# Mutating a nanobody against a staphylococcal Lrp/AsnC regulator

The target is an Lrp/AsnC family transcriptional regulator from Staphylococcus.

Target sequence: MPAVRERINKLKDSGIIKNYTIDIDYSALGYDIDIIIEIVIKNNLYKDFKTFIAEQSHVAFCYRISGDSCFLFKARFKTMQDVETFIDILQKYGHTKTHFIFSETV

Starting nanobody, numbered sequentially rather than by an antibody scheme: QVQLVESGGGLVQPGGSLRLSCAASRSLNKYTFDGWYRQAPGKERESVASHSGGSGTDYADSVKGRFTISRDNAKNTVYLQMNSLKPEDTAVYYCTTFWFSDLESSWGQGTQVTVSS

The two are predicted to dock like this:
Amino acid sequence: MPAVRERINKLKDSGIIKNYTIDIDYSALGYDIDIIIEIVIKNNLYKDFKTFIAEQSHVAFCYRISGDSCFLFKARFKTMQDVETFIDILQKYGHTKTHFIFSETV
Amino acid sequence: QVQLVESGGGLVQPGGSLRLSCAASRSLNKYTFDGWYRQAPGKERESVASHSGGSGTDYADSVKGRFTISRDNAKNTVYLQMNSLKPEDTAVYYCTTFWFSDLESSWGQGTQVTVSS
Repeated sequence: MPAVRERINKLKDSGIIKNYTIDIDYSALGYDIDIIIEIVIKNNLYKDFKTFIAEQSHVAFCYRISGDSCFLFKARFKTMQDVETFIDILQKYGHTKTHFIFSETV
Repeated sequence: QVQLVESGGGLVQPGGSLRLSCAASRSLNKYTFDGWYRQAPGKERESVASHSGGSGTDYADSVKGRFTISRDNAKNTVYLQMNSLKPEDTAVYYCTTFWFSDLESSWGQGTQVTVSS
């Protein structure tokens, strides 16, 4: 036990271990709908979109990607109405491509 | 459960004005999106006006210059000022609010606007 604690502390001190987090079962909170969205940002709204997405607490990740799309992100929703409303709002920032996640393979 | 209560609809003559109100039971702030939609008989529901704290306002082409959306955060109320009303504006008007903090929406039950002589 002491040797394991010392090894963990060394990883934390070196910055390899950045943080401790928890894994939340979002389905148990009623968030049964997962989607991945690709978006192409229009009209120099890049900074506005980054600010917008950073304040979304139920966005699991958001990446700047190469290719024709500017961003790829995952969000969780309780209802299909919530999804539709969110996609409508996103049209202000750009053109979206939406992917529903049916299941997680790994 | 968040409640949205619309009011201010009614019968008005062409050229008249109405102000719709939507009172929310949850705080409105810069992290909310507010929208007004309408649905005329036999037509699909359409966006009329929207406001986002970070992005400003948008309007359907058919209402630009005649309708104005606004919000009073202290009263948790969203407004739609409708001027120069036309018979084609006749519809049920719905208020919607989306809270970005938890990606949740709410919709009101609608208020009827009828523009006729």

Every structure and every change in binding described here is computed, not measured.

## S105A

S105A weakens predicted binding relative to the starting design, our first incumbent. The binder's Ser105, in CDR3, hydrogen-bonds to target Asp82 through both side chain and backbone, and rests against target Thr85. Alanine removes only the hydroxyl, yet the nanobody no longer finds a convincing pose. That suggests the hydroxyl helps fix CDR3 on this target helix, and the serine stays.

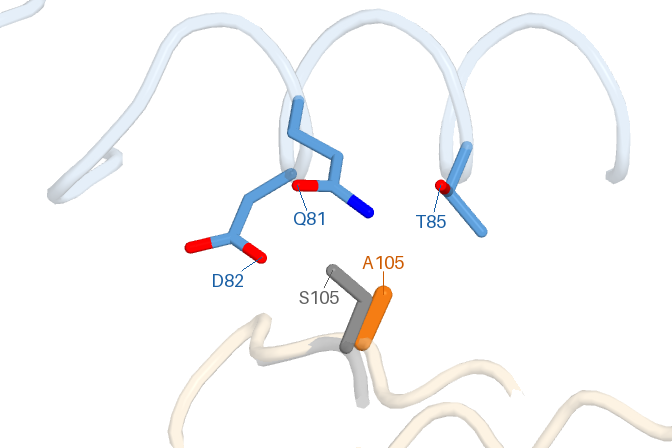
S105A beside target Gln81, Asp82 and Thr85, with the old side chain in gray, the new one in orange and target residues in blue. Each close-up shows one of several predicted models, with close polar atoms joined by dashes; the discussion ignores those that don't recur across predictions.

## S105N

What S105N produces in the model is weaker binding. Asparagine can donate and accept hydrogen bonds, but its amide sits farther from the backbone than the serine hydroxyl. This design cannot be placed reliably, so I can only infer that the amide has the wrong reach for target Asp82.

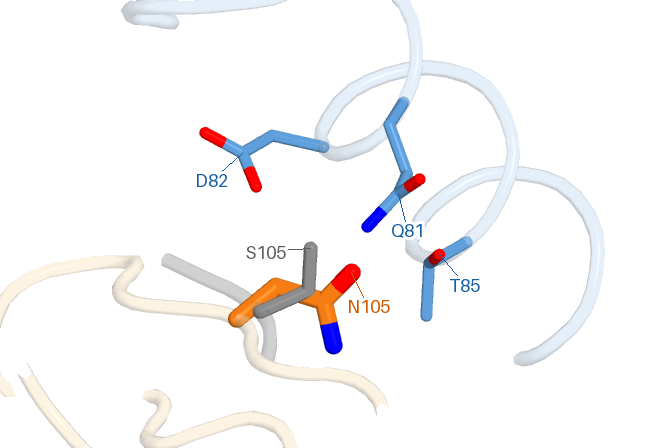
S105N laid onto the incumbent's pose, near target Gln81, Asp82 and Thr85.

## S52L

With S52L introduced, the predicted affinity holds roughly steady. The binder's Ser52, in CDR2, has no lasting contact with the target, whereas leucine reaches the ring of target Tyr93. Meanwhile binder Phe100 loses its packing against target Gln56. The gain and the loss may cancel, and the mutation is not carried forward.

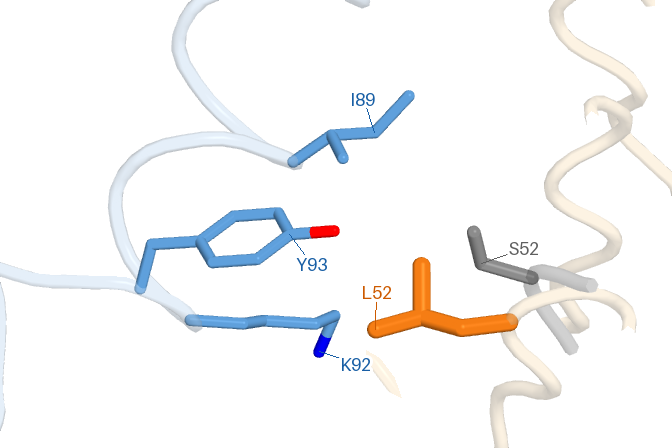
S52L with target Ile89, Lys92 and Tyr93.

## S101Q

For S101Q, the computed call on binding is neutral. The binder's Ser101, in CDR3, makes backbone hydrogen bonds to Ser57 and His58 in a target loop. Glutamine keeps them, as one would expect when the main chain does the work. The salt bridge from binder Asp58 to target Lys92 drops out at no evident net cost, and the incumbent is unchanged.

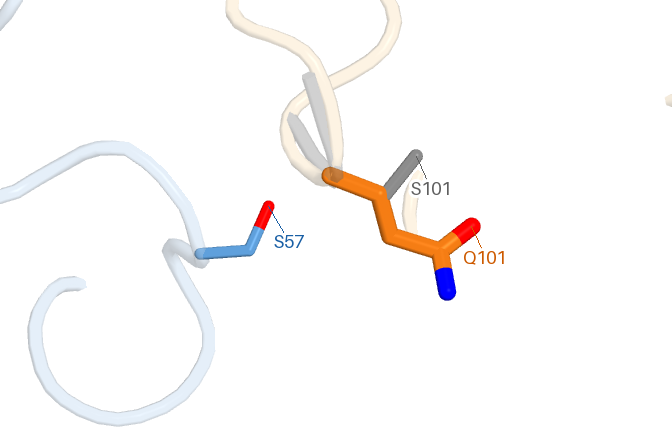
S101Q next to target Ser57.

## S55Q

S55Q, placed in the incumbent, shifts predicted binding unfavorably. The binder's Ser55, in CDR2, makes a backbone hydrogen bond to target Lys92 and also bonds to target Tyr93. With glutamine there is no dependable pose to inspect. The longer side chain may be unable to reproduce serine's close approach to the helix, and we keep the serine.

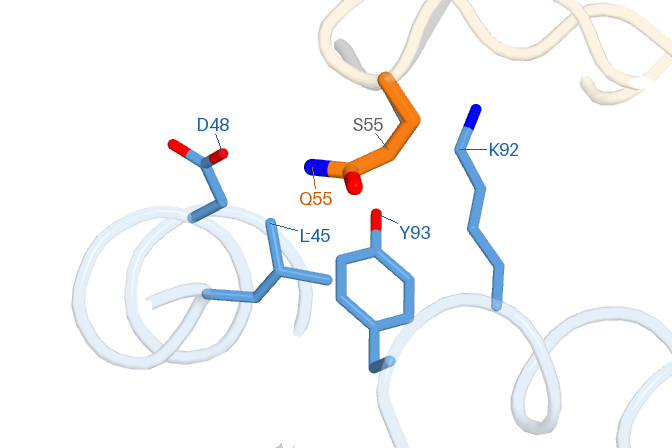
S55Q superimposed on the incumbent's pose, with target Leu45, Asp48, Lys92 and Tyr93.

## S105E

For the binder carrying S105E, modelled association is disfavored relative to the incumbent. The CDR3 hydroxyl that bonds to target Asp82 gives way to a longer, negatively charged side chain, and the docking becomes uncertain. Repulsion between the carboxylates could add to the cost, although alanine shows that losing the hydroxyl is enough.

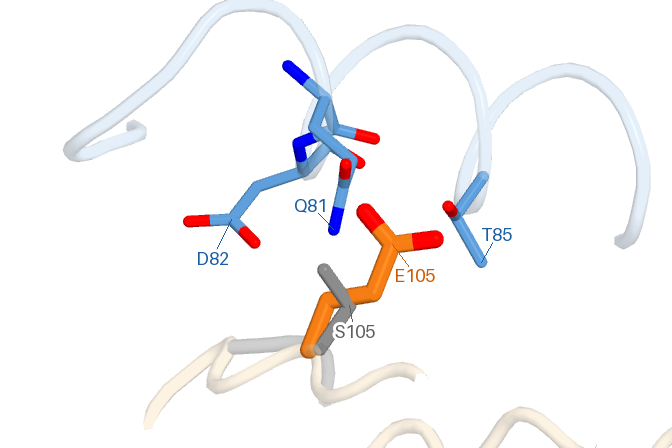
S105E overlaid on the incumbent's pose, beside target Gln81, Asp82 and Thr85.

## F33V

F33V is predicted to weaken binding. The binder's Phe33, in CDR1, lays its ring against Ile89 on the target helix. Valine is also hydrophobic but much shorter, and the design has no well-defined pose. Probably it cannot span the distance to the isoleucine, so the phenylalanine is retained.

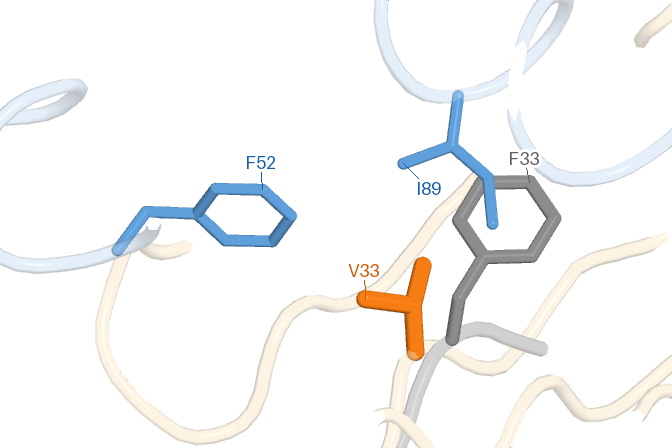
F33V with target Phe52 and Ile89.

## L103E

What L103E produces is weaker predicted binding. The binder's Leu103, in CDR3, sits against target His58, Phe77 and Phe86, and the glutamate design does not settle convincingly on the target. A carboxylate in this largely aromatic patch would give up water with little in return, so I suspect the introduced charge. The mutation is dropped.

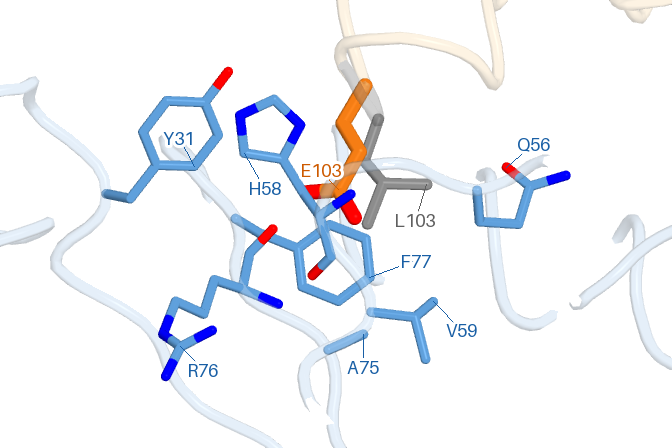
L103E laid onto the incumbent's pose, among target residues including Tyr31, His58 and Phe77.

## F100I

With F100I introduced, the computed affinity falls. The binder's Phe100, in CDR3, nestles among target Phe52, Gln56, Phe86 and Ile89. Isoleucine keeps the hydrophobic character but trades a broad, flat ring for a shorter, branched shape, and no trustworthy pose emerges. Hydrophobicity alone seems insufficient here.

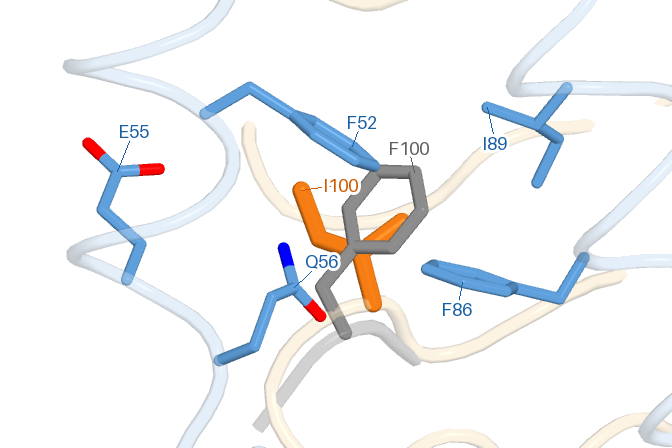
F100I surrounded by target Phe52, Glu55, Gln56, Phe86 and Ile89.

## S105Y

The predicted effect of S105Y on binding is unfavorable. Tyrosine has a hydroxyl, but at the far end of a rigid ring, well beyond where the CDR3 serine meets target Asp82 and Thr85. The complex is too uncertain to yield new contacts. Presumably the hydroxyl helps only when it is close to the backbone.

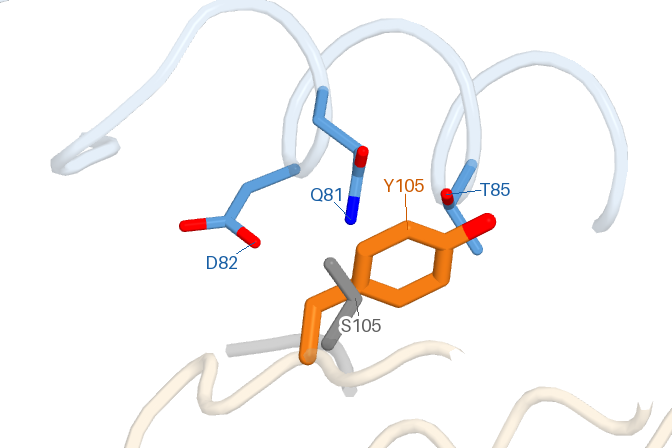
S105Y superimposed on the incumbent's pose, with target Gln81, Asp82 and Thr85.

## D58Y

Putting D58Y into the incumbent moves modelled binding in the weaker direction. The binder's Asp58, in CDR2, lies against target Lys92 and forms a salt bridge with it. Tyrosine removes the charge and adds bulk, leaving the binding mode unresolved. Since the S101Q design loses this bridge without an evident penalty, a poor fit of the ring may matter as well as the missing charge.

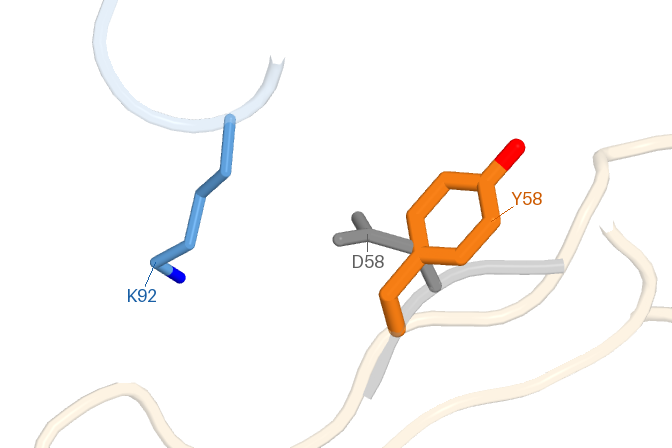
D58Y beside target Lys92.

## F100N

The F100N design is predicted to associate less favorably than the incumbent. A small polar amide replaces the CDR3 ring that contacts target Phe52, Phe86 and Ile89, and the nanobody cannot be positioned with confidence. Asparagine offers little nonpolar surface and is costly to desolvate, which plausibly makes it a poor partner for these residues.

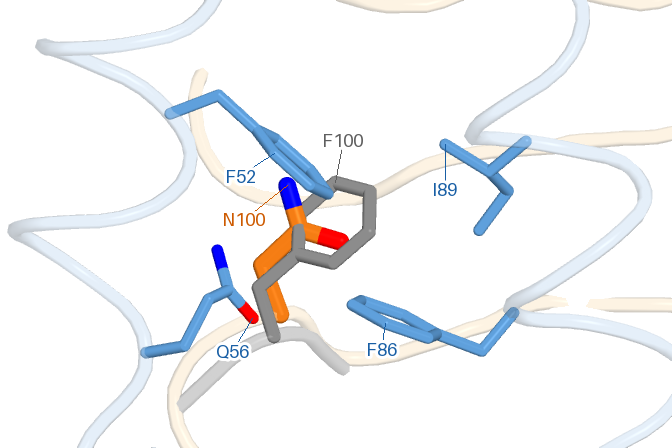
F100N with target Phe52, Gln56, Phe86 and Ile89.

## F33I

F33I weakens binding in the model. Isoleucine is a carbon larger than valine, but again no reliable pose shows a replacement for the CDR1 ring's contact with target Ile89. Both substitutes are branched at the beta carbon and shorter than phenylalanine. The position may need reach, flatness or both, and these designs do not separate the possibilities.

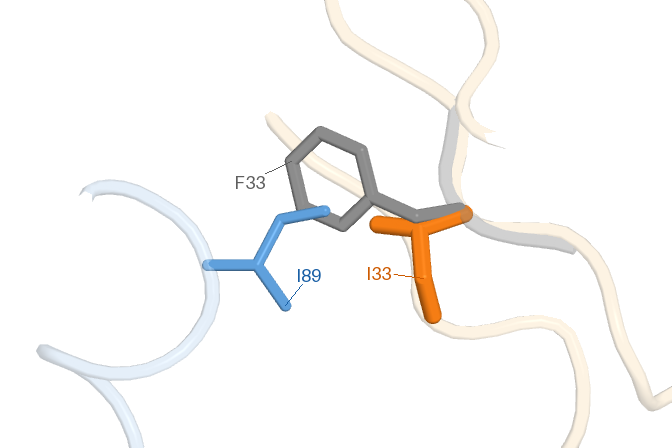
F33I overlaid on the incumbent's pose, next to target Ile89.

## S105R

What S105R yields is a weaker computed interaction. On paper, arginine could replace the CDR3 serine's hydrogen bond to target Asp82 with a salt bridge, but no credible pose supports that. Its charged group probably overshoots a partner close enough for serine to reach, so complementary charge does not compensate.

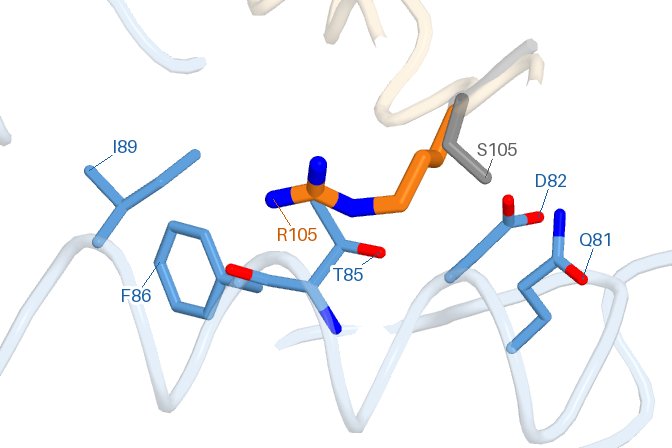
S105R laid onto the incumbent's pose, along target Gln81, Asp82, Thr85, Phe86 and Ile89.

## F100A

With F100A in place, the expected affinity drops. Alanine deletes the CDR3 ring that lies between target Phe52 and Phe86, and the placement of the nanobody becomes doubtful. As it adds neither polarity nor branching, the simplest reading of all three substitutions is that the ring's own packing matters.

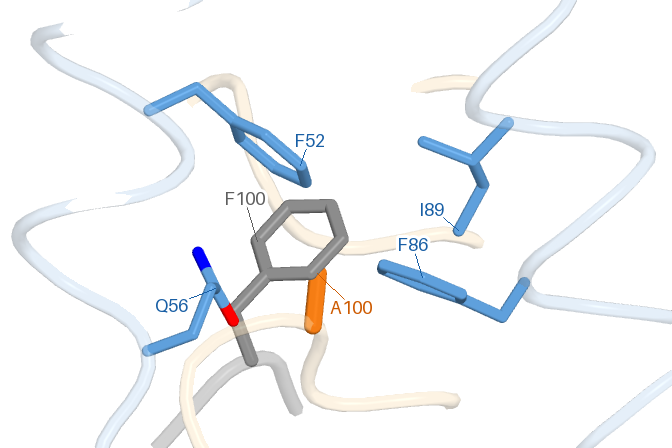
F100A among target Phe52, Gln56, Phe86 and Ile89.

## S105T

For S105T, the call on predicted binding is unfavorable. Threonine keeps a hydroxyl at serine's distance from the backbone, so it could in principle still bond to target Asp82. Even so, the model finds no clear pose. The added methyl may crowd the helix near target Thr85 or turn the hydroxyl away. The starting design remains the incumbent.

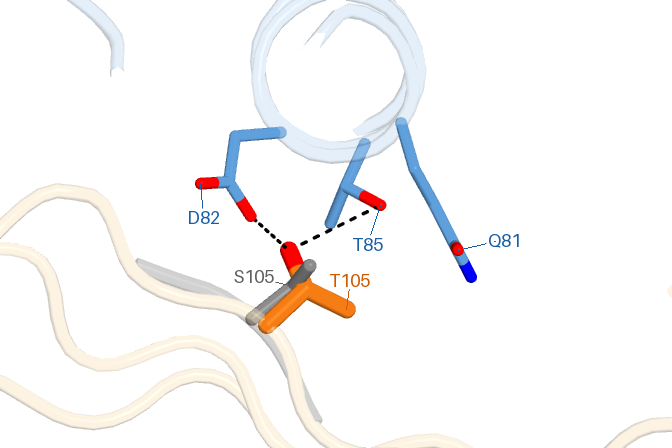
S105T beside target Gln81, Asp82 and Thr85.

## E104T

E104T, placed in the incumbent, shifts predicted binding favorably. The binder's Glu104, in CDR3, hydrogen-bonds to target Tyr31 and lies along target Lys78, with which it forms a salt bridge. Threonine only grazes those residues and target Asp82.

The contacts do not explain the gain, since interactions are lost. An exposed salt bridge is often worth little, and removing a negative charge near target Asp82 might help, but that is conjecture. The E104T design becomes the incumbent.

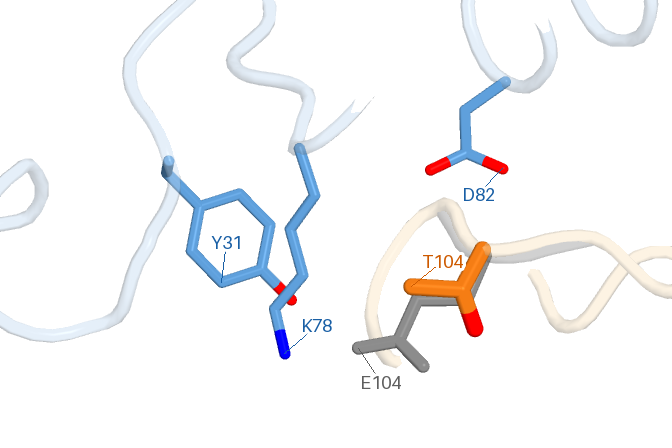
E104T with target Tyr31, Lys78 and Asp82.

## L103G

For the binder carrying L103G on top of E104T, predicted association is strongly favored over the incumbent. The CDR3 leucine's packing against target His58, Phe77 and Phe86 disappears, and glycine merely brushes target His58, Phe77 and Asp82.

The neighboring contacts rearrange, however. Binder Phe98 leaves target Asp82 and takes up His58 and Phe77, the leucine's former partners. Binder Phe100 gains target Glu55 while losing Ile89, and binder Ser101 gives up its backbone bond to target Ser57.

My inference is that glycine supplies room or backbone freedom for Phe98 to settle into the aromatic patch. That also fits L103E, which removes the leucine but puts a sizable charged group in its place. L103G is carried forward with E104T.

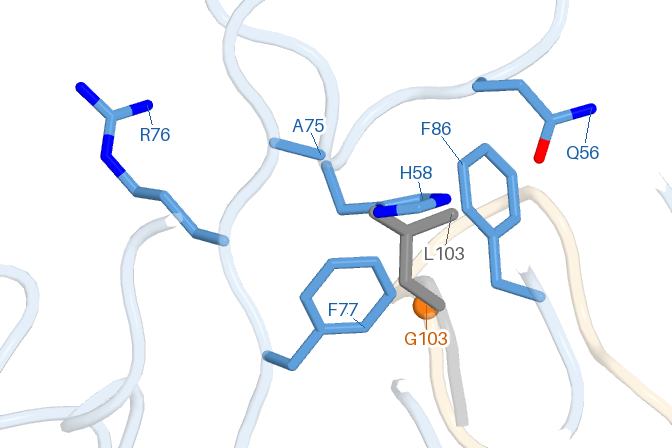
L103G among target Gln56, His58, Ala75, Arg76, Phe77 and Phe86.

## F98M

F98M greatly weakens predicted binding. In the incumbent, this CDR3 phenylalanine contacts target His58, Phe77, Thr85, Phe86 and Ile89, bridging a loop, a strand and a helix. Methionine is hydrophobic and fairly large, but flexible and without an aromatic face, and the design loses any convincing pose. The size of the loss supports the idea that the ring is a central anchor, and Phe98 stays.

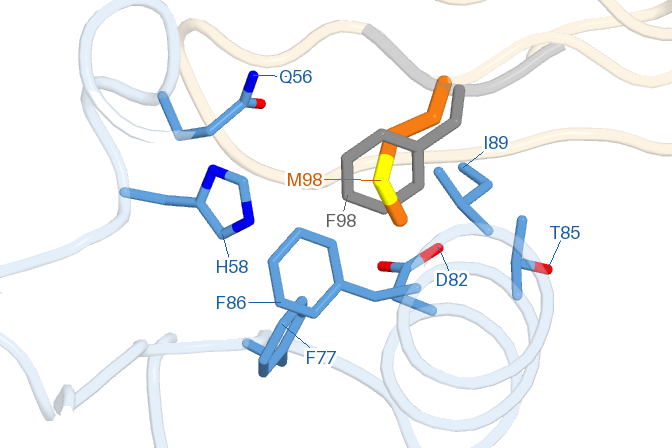
F98M with target Gln56, His58, Phe77, Asp82, Thr85, Phe86 and Ile89.

## The final design and what the target wants

The best design overall carries E104T and L103G. Its predicted binding is far better than that of the starting nanobody, although the modelled interface is only moderately confident.

Final sequence: QVQLVESGGGLVQPGGSLRLSCAASRSLNKYTFDGWYRQAPGKERESVASHSGGSGTDYADSVKGRFTISRDNAKNTVYLQMNSLKPEDTAVYYCTTFWFSDGTSSWGQGTQVTVSS

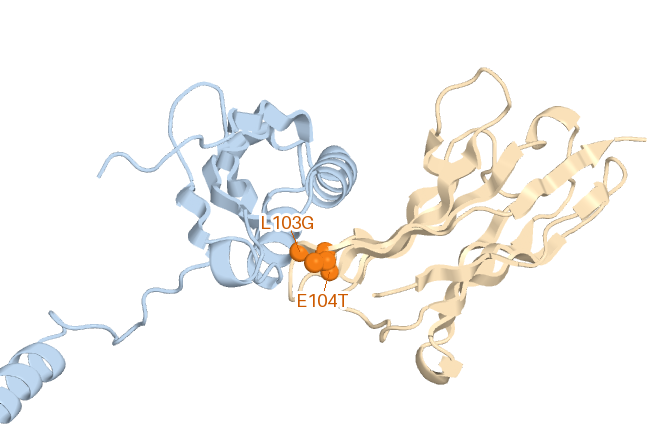
The whole final complex, with the target in pale blue, the binder in pale orange and the E104T and L103G mutations as orange spheres.

The predictions favor aromatic side chains against the target's hydrophobic surface. In the final model, binder Phe98 covers the patch around target His58, Phe77 and Phe86. Binder Phe100 lies against target Phe52, Glu55 and Gln56, with a main-chain hydrogen bond to Ser57, and binder Phe33 meets target Ile89 and Lys92. Every replacement tried for these rings lowers predicted binding, even the hydrophobic ones.

Around that core, the predictions favor short polar residues. Binder Ser105 bonds to target Gln81 and Asp82, and none of its tested substitutes matches it. Binder Asp58, paired with target Lys92, is preferred to tyrosine. Binder Ser55 is preferred to glutamine in the starting design, though it has no steady contact in the final one. The remaining contacts are untested by mutation: binder Tyr31 with target Glu55, binder Ser50 with target Lys92, the backbone of binder Asp102 with target Tyr31, and the binder's framework Trp107 with target Gln81 and Thr85.

The predicted gains come from smaller side chains in CDR3, with threonine at 104 and, in that background, glycine at 103. Enlarging binder position 52 to leucine or 101 to glutamine makes little difference. Overall, the predictions favor keeping the phenylalanines and Ser105, avoiding glutamate at 103 and 104, and leaving Phe98 room to reach the target's aromatic patch.